Substitutions in a minibinder against an SCP2 domain-containing protein

The target is an SCP2 domain-containing protein from Actinomycetes.

Target sequence: MAALDDLDLEALDFGAVEPREFARIVKGLPGRRLAELMAGPQRRRVLDEVFGRMHTQFKPEAAGGRDALIRWRITGSGTEPGDGDDVYETHIAQGACTVTSERTDRTPQLSLTMAAPEFLRLVSGNASGPTLFFTRKLKVKGDIRLAGGLTYFFDIPRA

Starting binder sequence: SYEEIIERAERAMASLARLRAYLKRSGASKDAIETVAFFIKMLGMYRNDLRRALKEEEEEENQ

Predicted structure:
């Protein structure tokens, strides 16, 4: 689409964009453009913005009083283990969701590993967890039932 | 092909459904029964994604 081809992704605030518009933007971007964005200098800004907004879409009543620590490992483009990876932690407790970019000493109930383009597709409602898992684009360690229910804890509108 | 993967996923779901029925008859824990039910649900979601992909492919071929 011509409008999305002209969209300045470097100027877009991924933390403030409306969730449905976020879904539309990610759906409309060629995979090459999404991969280039997340391989470039904007990667960490985009991840910080997307993770930073996560709490605003959280549905406390759907989480049912859970206390869970989820570790997200967003893999880089490098060939060495851990090279270029970004780690975030989501803590769901007492009806709240908090996100940090630093690991805690606590053992997470769930660890999720995926590439940055797949992460953006997942959290924008443009990919499903089961399909990412069965196509080996998502690695899951720990509480897989929590993983399967995770998207129900957040309001993720489709495009 | 999507059709082959869908068929295999459905056979796996049927096999898991038989396991779930056996666990119920054998007095297995609620957690064990619910875990099998969860895997059936995950496979179903994957199969549904594949069905959407197949339908989209067929619509493109008919144009």
């Amino acid at each position: 689409m011509a409008a999305l081809d002209d969209l300045d992704l470097e100027a877009l605030d991924f933390g403030a964009v409306e969730p449905r518009e976020f879904a539309r933007i990610v759906k409309g971007l060629p995979g090459r453009r999404l991969a280039e964005l997340m391989a470039g200098p904007q990667r960490r800004r985009v991840l910080d913005e997307v993770f930073g907004r996560m709490h605003t879409q959280f549905k406390p009543e759907a989480a049912g009083g859970r206390d869970a620590l989820i570790r997200w490992r967003i893999t880089g483009s490098g060939t060495e283990p851990g090279d270029g990876d970004d780690v975030y932690e989501t803590h769901i407790a007492q009806g709240a969701c908090t996100v940090t970019s630093e690991r805690t000493d606590r053992t997470p109930q769930l660890s999720l590993t995926m590439a940055a383009p797949e992460f953006l597709r997942l959290v924008s409602g443009n990919a499903s967890g089961p399909t990412l898992f069965f196509t080996r684009k998502l690695k899951v360690k720990g509480d897989i039932r929590l993983a399967g229910g995770l998207t129900y804890f957040f309001d993720i509108p489709r495009a | 092909s999507y059709e082959e993967i869908i068929e295999r996923a459905e056979r796996a779901m049927a096999s898991l459904a038989r396991l779930r029925a056996y666990l119920k008859r054998s007095g297995a824990s609620k957690d064990a029964i619910e875990t099998v039910a969860f895997f059936i649900k995950m496979l179903g979601m994957y199969r549904n994604d594949l069905r959407r992909a197949l339908k989209e492919e067929e619509e493109e071929e008919n144009q």

All structures and effects described here come from computation, and none has been measured by experiment.

Can E34->L, in the binder's second helix, be regarded as beneficial for engagement of the target?

Prediction: No, it appears inconsequential, and the starting sequence remains the working design. Binder E34 forms a salt bridge with target R145, which an uncharged leucine cannot do. The variant has no reliably modelled pose, so its contacts are unknown, but the result suggests that this salt bridge contributes little.

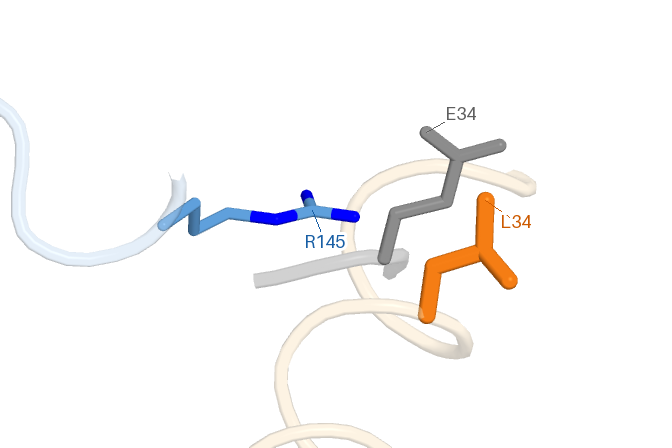
E34->L beside target R145, with the old side chain in gray, the new one in orange and the target in blue. These views use one predicted model apiece and draw its polar contacts as dashes; only those that persist from model to model count as bonds in the text.

Statement: Y46->W, in the second helix, would impair recognition of the target. True?

Prediction: True, recognition is expected to suffer. Binder Y46 rests against target T131 and F134, whereas the tryptophan design cannot be placed with confidence. Tryptophan is still aromatic, but it is larger and lacks the hydroxyl, so it may fit this surface less well. The working design keeps its tyrosine.

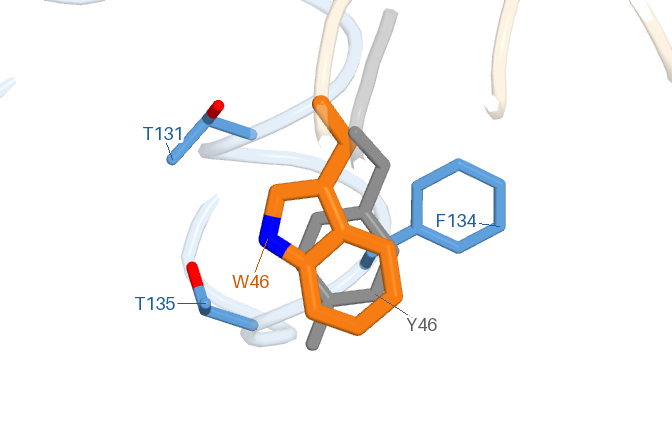
Y46->W with target T131, F134 and T135.

What does E34->S/Y46->E do to affinity for the target?

Prediction: It lowers the computed affinity, and neither substitution is kept. The binder gives up the carboxylate that pairs with target R145 and the ring that lies on T131 and F134, and no dependable pose emerges. Putting a charge beside the nonpolar F134 is the likelier cause, since position 34 has already tolerated a change, but this design does not separate the two.

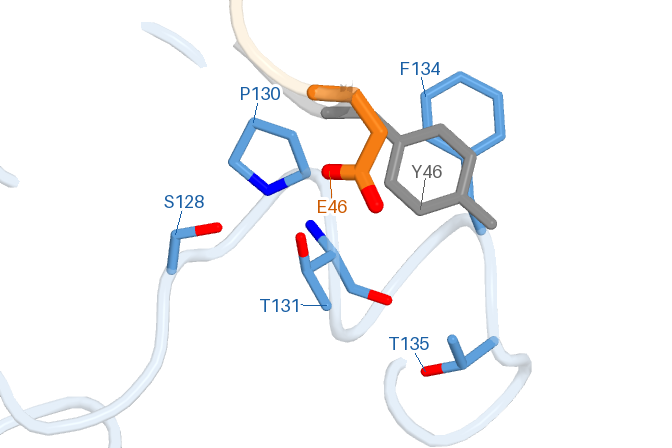
Y46->E, superimposed on the earlier design's pose, with target S128, P130, T131, F134 and T135.

Does D49->G, further along the second helix, favour binding or disfavour it?

Prediction: It disfavours binding in the model, so D49 stays. This binder aspartate hydrogen bonds to target S128, in a loop, and T131, in a helix. Glycine has no side chain to accept such bonds and also tends to loosen helices. Either could account for the loss, as the variant's position on the target is uncertain.

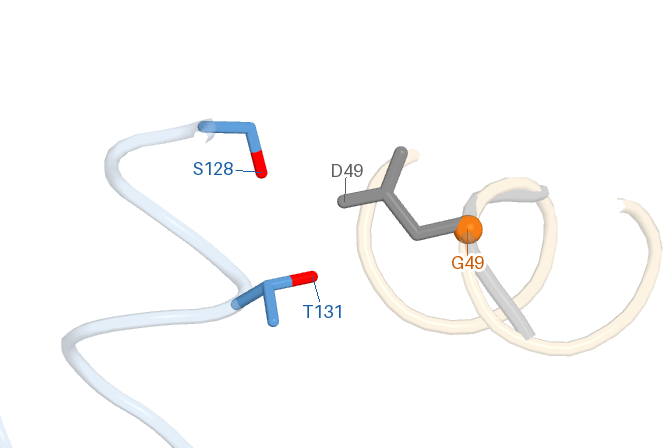
D49->G, overlaid on the earlier design's pose, with target S128 and T131.

Can F38->D/D49->A be regarded as beneficial for engagement of the target?

Prediction: No, the pair is predicted to be detrimental and is dropped. Binder F38, in the second helix, lies against target I144, R145 and G148, where the glycine presumably leaves room for a flat ring. Aspartate cannot cover that surface, and alanine at 49 cannot hydrogen bond to target S128 and T131. The new contacts are unresolved, and either substitution may contribute.

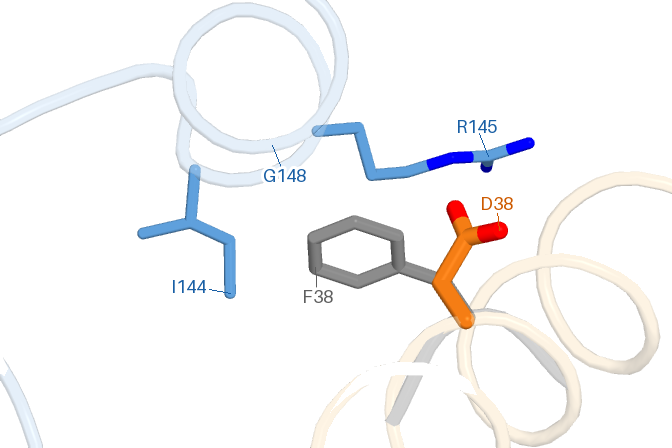
F38->D, placed on the earlier design's pose, with target I144, R145 and G148.

Statement: K24->R, in the binder's first helix, would impair recognition of the target. True?

Prediction: Not true; computed recognition stays about steady. Neither the lysine nor the arginine makes lasting contact with the target, and the positive charge is preserved, so there is little reason for a difference. The working design is unchanged.

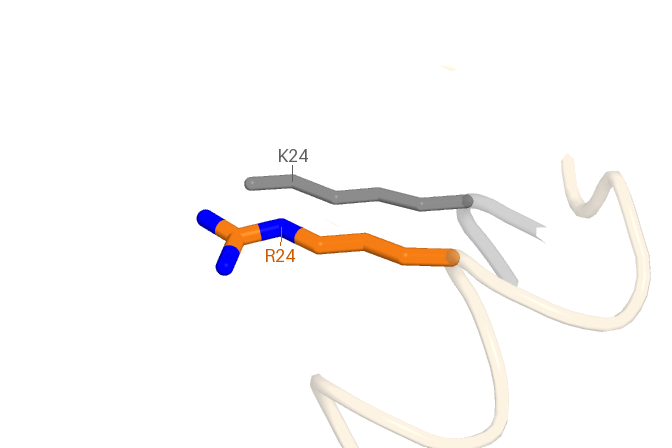
K24->R, with no target residue near enough to be drawn.

What does M45->V, in the second helix, do to affinity for the target?

Prediction: It raises the predicted affinity, and V45 enters the working design. Methionine and valine both sit against target P130, so the contacts alone do not explain the gain. One possibility is that the compact valine covers the proline ring while giving up less freedom of movement than the long, flexible methionine.

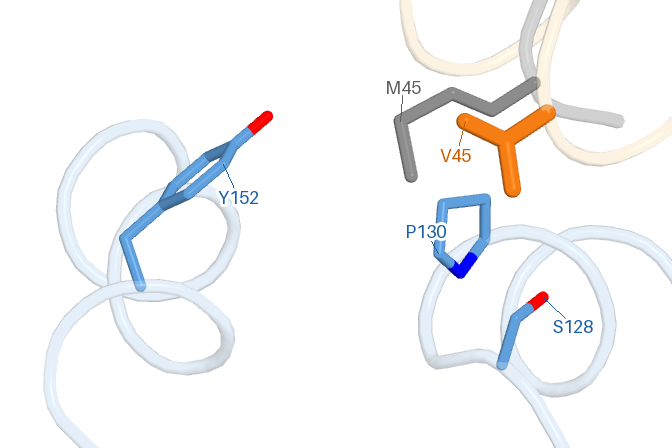
M45->V with target S128, P130 and Y152.

Does E34->K favour binding or disfavour it?

Prediction: Neither, it seems from the model, and E34 is retained. The salt bridge to target R145 gives way to a lysine that only grazes the arginine. That even a charge reversal makes little difference agrees with the leucine result: binder position 34 probably carries little of the interface.

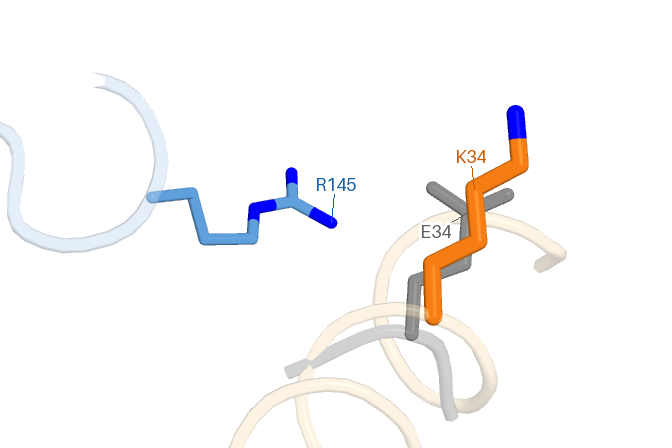
E34->K beside target R145.

Can L43->Q, in the second helix, be regarded as beneficial for engagement of the target?

Prediction: No, it is predicted to be highly detrimental, and L43 stays. The binder's leucine makes a hydrophobic contact with target F134, and with glutamine the complex has no trustworthy arrangement. A polar amide is costly to bury without hydrogen-bond partners, which suggests that this position needs a nonpolar side chain.

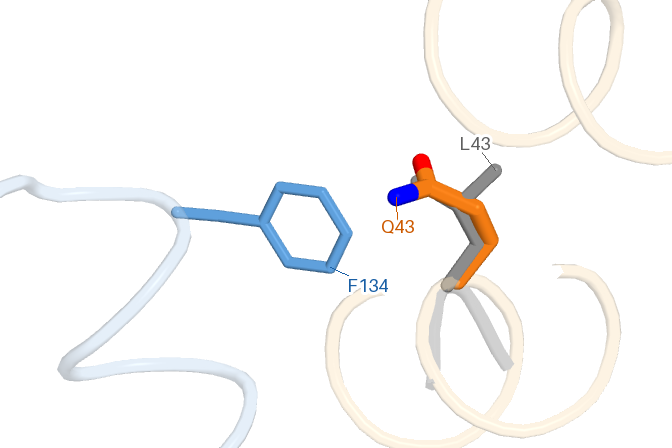
L43->Q, superimposed on the earlier design's pose, with target F134.

Statement: D49->E would impair recognition of the target. True?

Prediction: True, modelled recognition is impaired, and the aspartate is kept. Glutamate still hydrogen bonds to target S128 and T131 but loses the close packing that D49 has against T131. An approach of like charges between binder R52 and target R158 also disappears, without rescuing the design. The shorter aspartate seems to suit this polar site in reach as well as in chemistry.

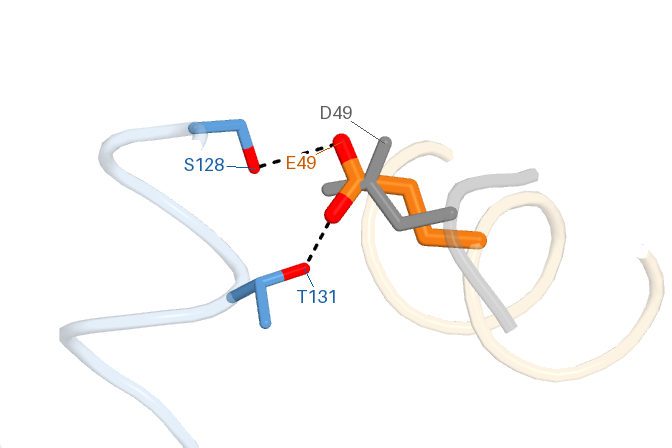
D49->E with target S128 and T131.

What does A9->V, in the first helix, do to affinity for the target?

Prediction: It raises the computed affinity, so V9 joins V45 in the working design. Neither alanine nor valine touches the target consistently, and the contacts offer no explanation. The larger side chain might improve packing within the binder and steady the helix that faces the target, but that is conjecture.

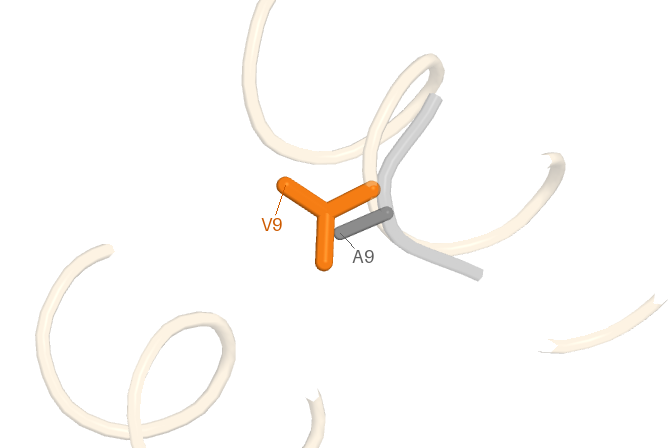
A9->V, with no target residue close enough to be shown.

Does F38->I/D49->A favour binding or disfavour it?

Prediction: It strongly disfavours predicted binding and is not carried forward. Isoleucine is hydrophobic, but its branched shape differs from the ring that binder F38 lays across target I144, R145 and G148. Alanine again removes the group that bonds to target S128 and T131. The model settles on no clear pose, and the share of each substitution in the loss is unknown.

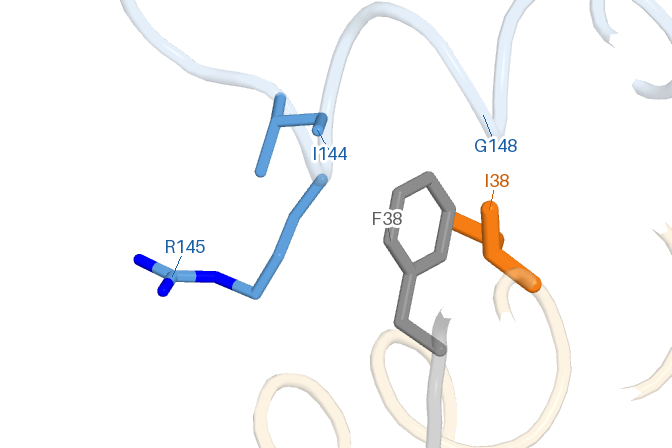
F38->I with target I144, R145 and G148.

Can F38->Y/M42->L, both in the second helix, be regarded as beneficial for engagement of the target?

Prediction: No, it is expected to be very detrimental, and both original residues stay. Binder Y38 still leans on target I144 and R145 and adds hydrogen bonds to the backbone of I144 and G148, but it no longer packs against G148. Binder M42 reaches target P130, F133 and F134, whereas L42 misses F133. The cost of burying a hydroxyl, the shorter reach of leucine, or both could be responsible. Added hydrogen bonds do not guarantee a better design.

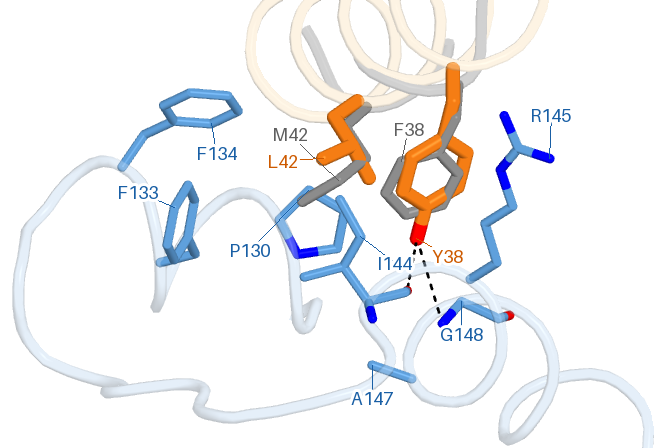
F38->Y/M42->L with target P130, F133, F134, I144, R145, A147 and G148.

Statement: L43->I/D49->R would impair recognition of the target. True?

Prediction: True, recognition is predicted to be severely impaired, and the pair is discarded. Isoleucine moves the branch point of the binder side chain facing target F134, while arginine puts a long, positive group where a short acid meets target S128 and T131. The variant's contacts cannot be assigned reliably. Every design lacking D49 has fared worse, which casts suspicion on the arginine without clearing the isoleucine.

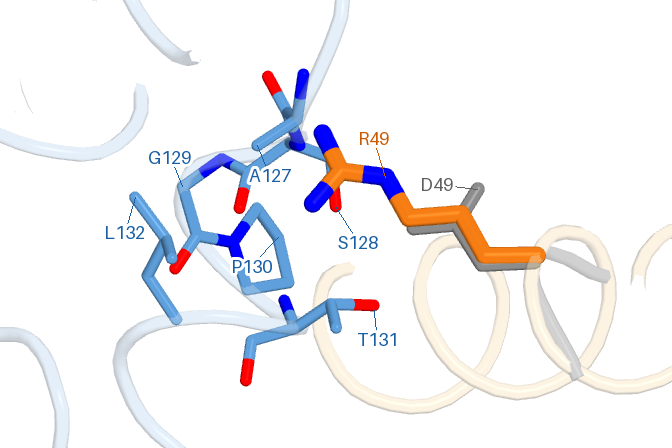
D49->R, overlaid on the earlier design's pose, with target A127 through L132.

What does F39->Y/Y46->W do to affinity for the target?

Prediction: It lowers the modelled affinity, leaving the working design as it is. At binder position 39, in the second helix, tyrosine touches target I144 just as phenylalanine does. Binder Y46 by now contacts target T135 as well as T131 and F134, and tryptophan loses T135. Hydrogen bonds to target R145 appear from binder T35 and, through a backbone contact, from D31, but do not compensate. Since Y46->W is unfavourable alone, it could explain the decline, and the effect of F39->Y remains open.

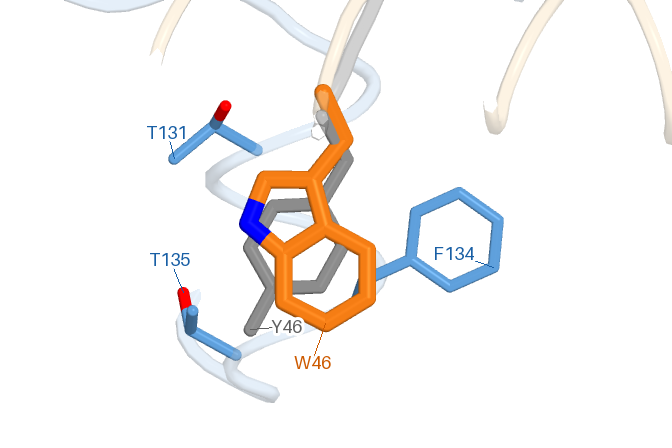
Y46->W beside target T131, F134 and T135.

Does V45->L/Y46->W favour binding or disfavour it?

Prediction: It disfavours computed binding by a wide margin, and neither substitution is adopted. Both binder side chains grow, one facing target P130 and the other T131, F134 and T135, and no convincing pose is found. The drop is larger than for Y46->W alone, hinting that leucine adds crowding, although that comparison involves an earlier working design.

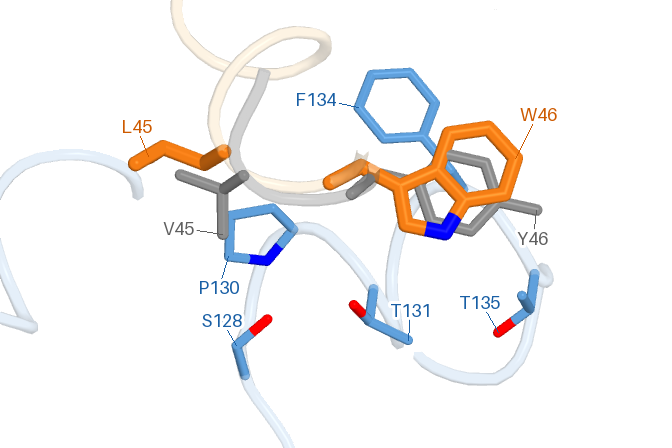
V45->L/Y46->W with target S128, P130, T131, F134 and T135.

Can I5->L/F39->W be regarded as beneficial for engagement of the target?

Prediction: Yes, it is predicted to be beneficial, and both substitutions enter the working design. Binder position 5, in the first helix, has no persistent target contact before or after. At position 39, phenylalanine reaches only target I144, while tryptophan extends to F133 and F134 as well. Elsewhere, binder T35 gains a hydrogen bond to target R145, binder K41 comes to rest on target Y152, and binder M42 loses touch with target F133. The broader ring plausibly fills out this hydrophobic patch, but a contribution from I5->L cannot be excluded.

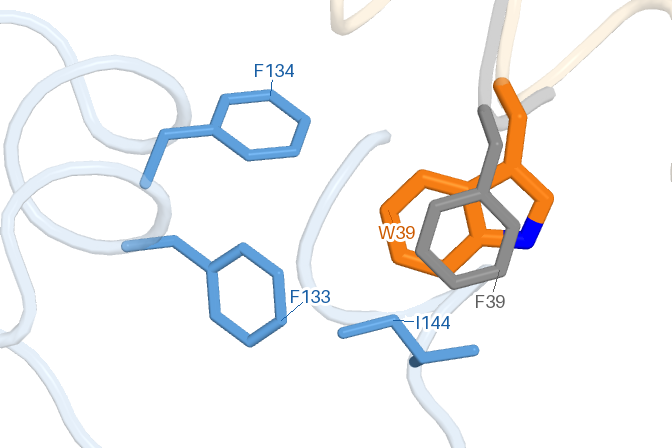
F39->W with target F133, F134 and I144.

The best design overall carries I5->L/A9->V/F39->W/M45->V and is predicted to engage the target far better than the starting binder, with a confidently modelled interface.

Final binder sequence: SYEELIERVERAMASLARLRAYLKRSGASKDAIETVAFWIKMLGVYRNDLRRALKEEEEEENQ

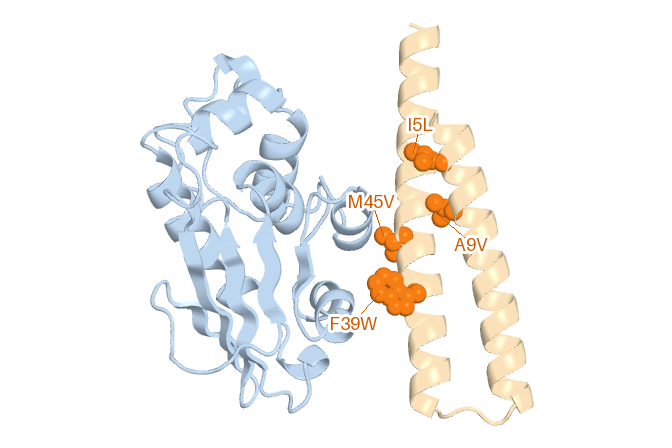
The whole final complex, with the target in pale blue, the binder in pale orange and the side chains that differ from the start as orange spheres.

What, then, does this target want from a binder?

The predictions favour a second helix that lays closely fitted nonpolar side chains over target P130, F133, F134 and I144. On the binder, that means a compact valine at 45, leucine at 43 and tyrosine at 46. They also favour phenylalanine at 38, tryptophan at 39 and methionine at 42, though the evidence for these comes only from paired substitutions. Beside this patch, they favour a short acid, binder D49, hydrogen bonded to target S128 and T131.

In the final model, binder D31, E34 and T35 make polar contacts with target R145, and binder K41 hydrogen bonds to target Y152. Of these, only E34 has been varied, and it seems dispensable. Away from the interface, valine is favoured at binder position 9, and leucine at 5 comes along with W39.

The predictions argue against glutamine at 43, tryptophan at 46, and either removing or lengthening the side chain at 49. Pairs that replace F38 or M42, put leucine at 45 or put an acid at 46 also fare poorly. Extra bulk appears worthwhile where it reaches more hydrophobic surface, as W39 does, and is best avoided where it reaches nothing new, as with W46.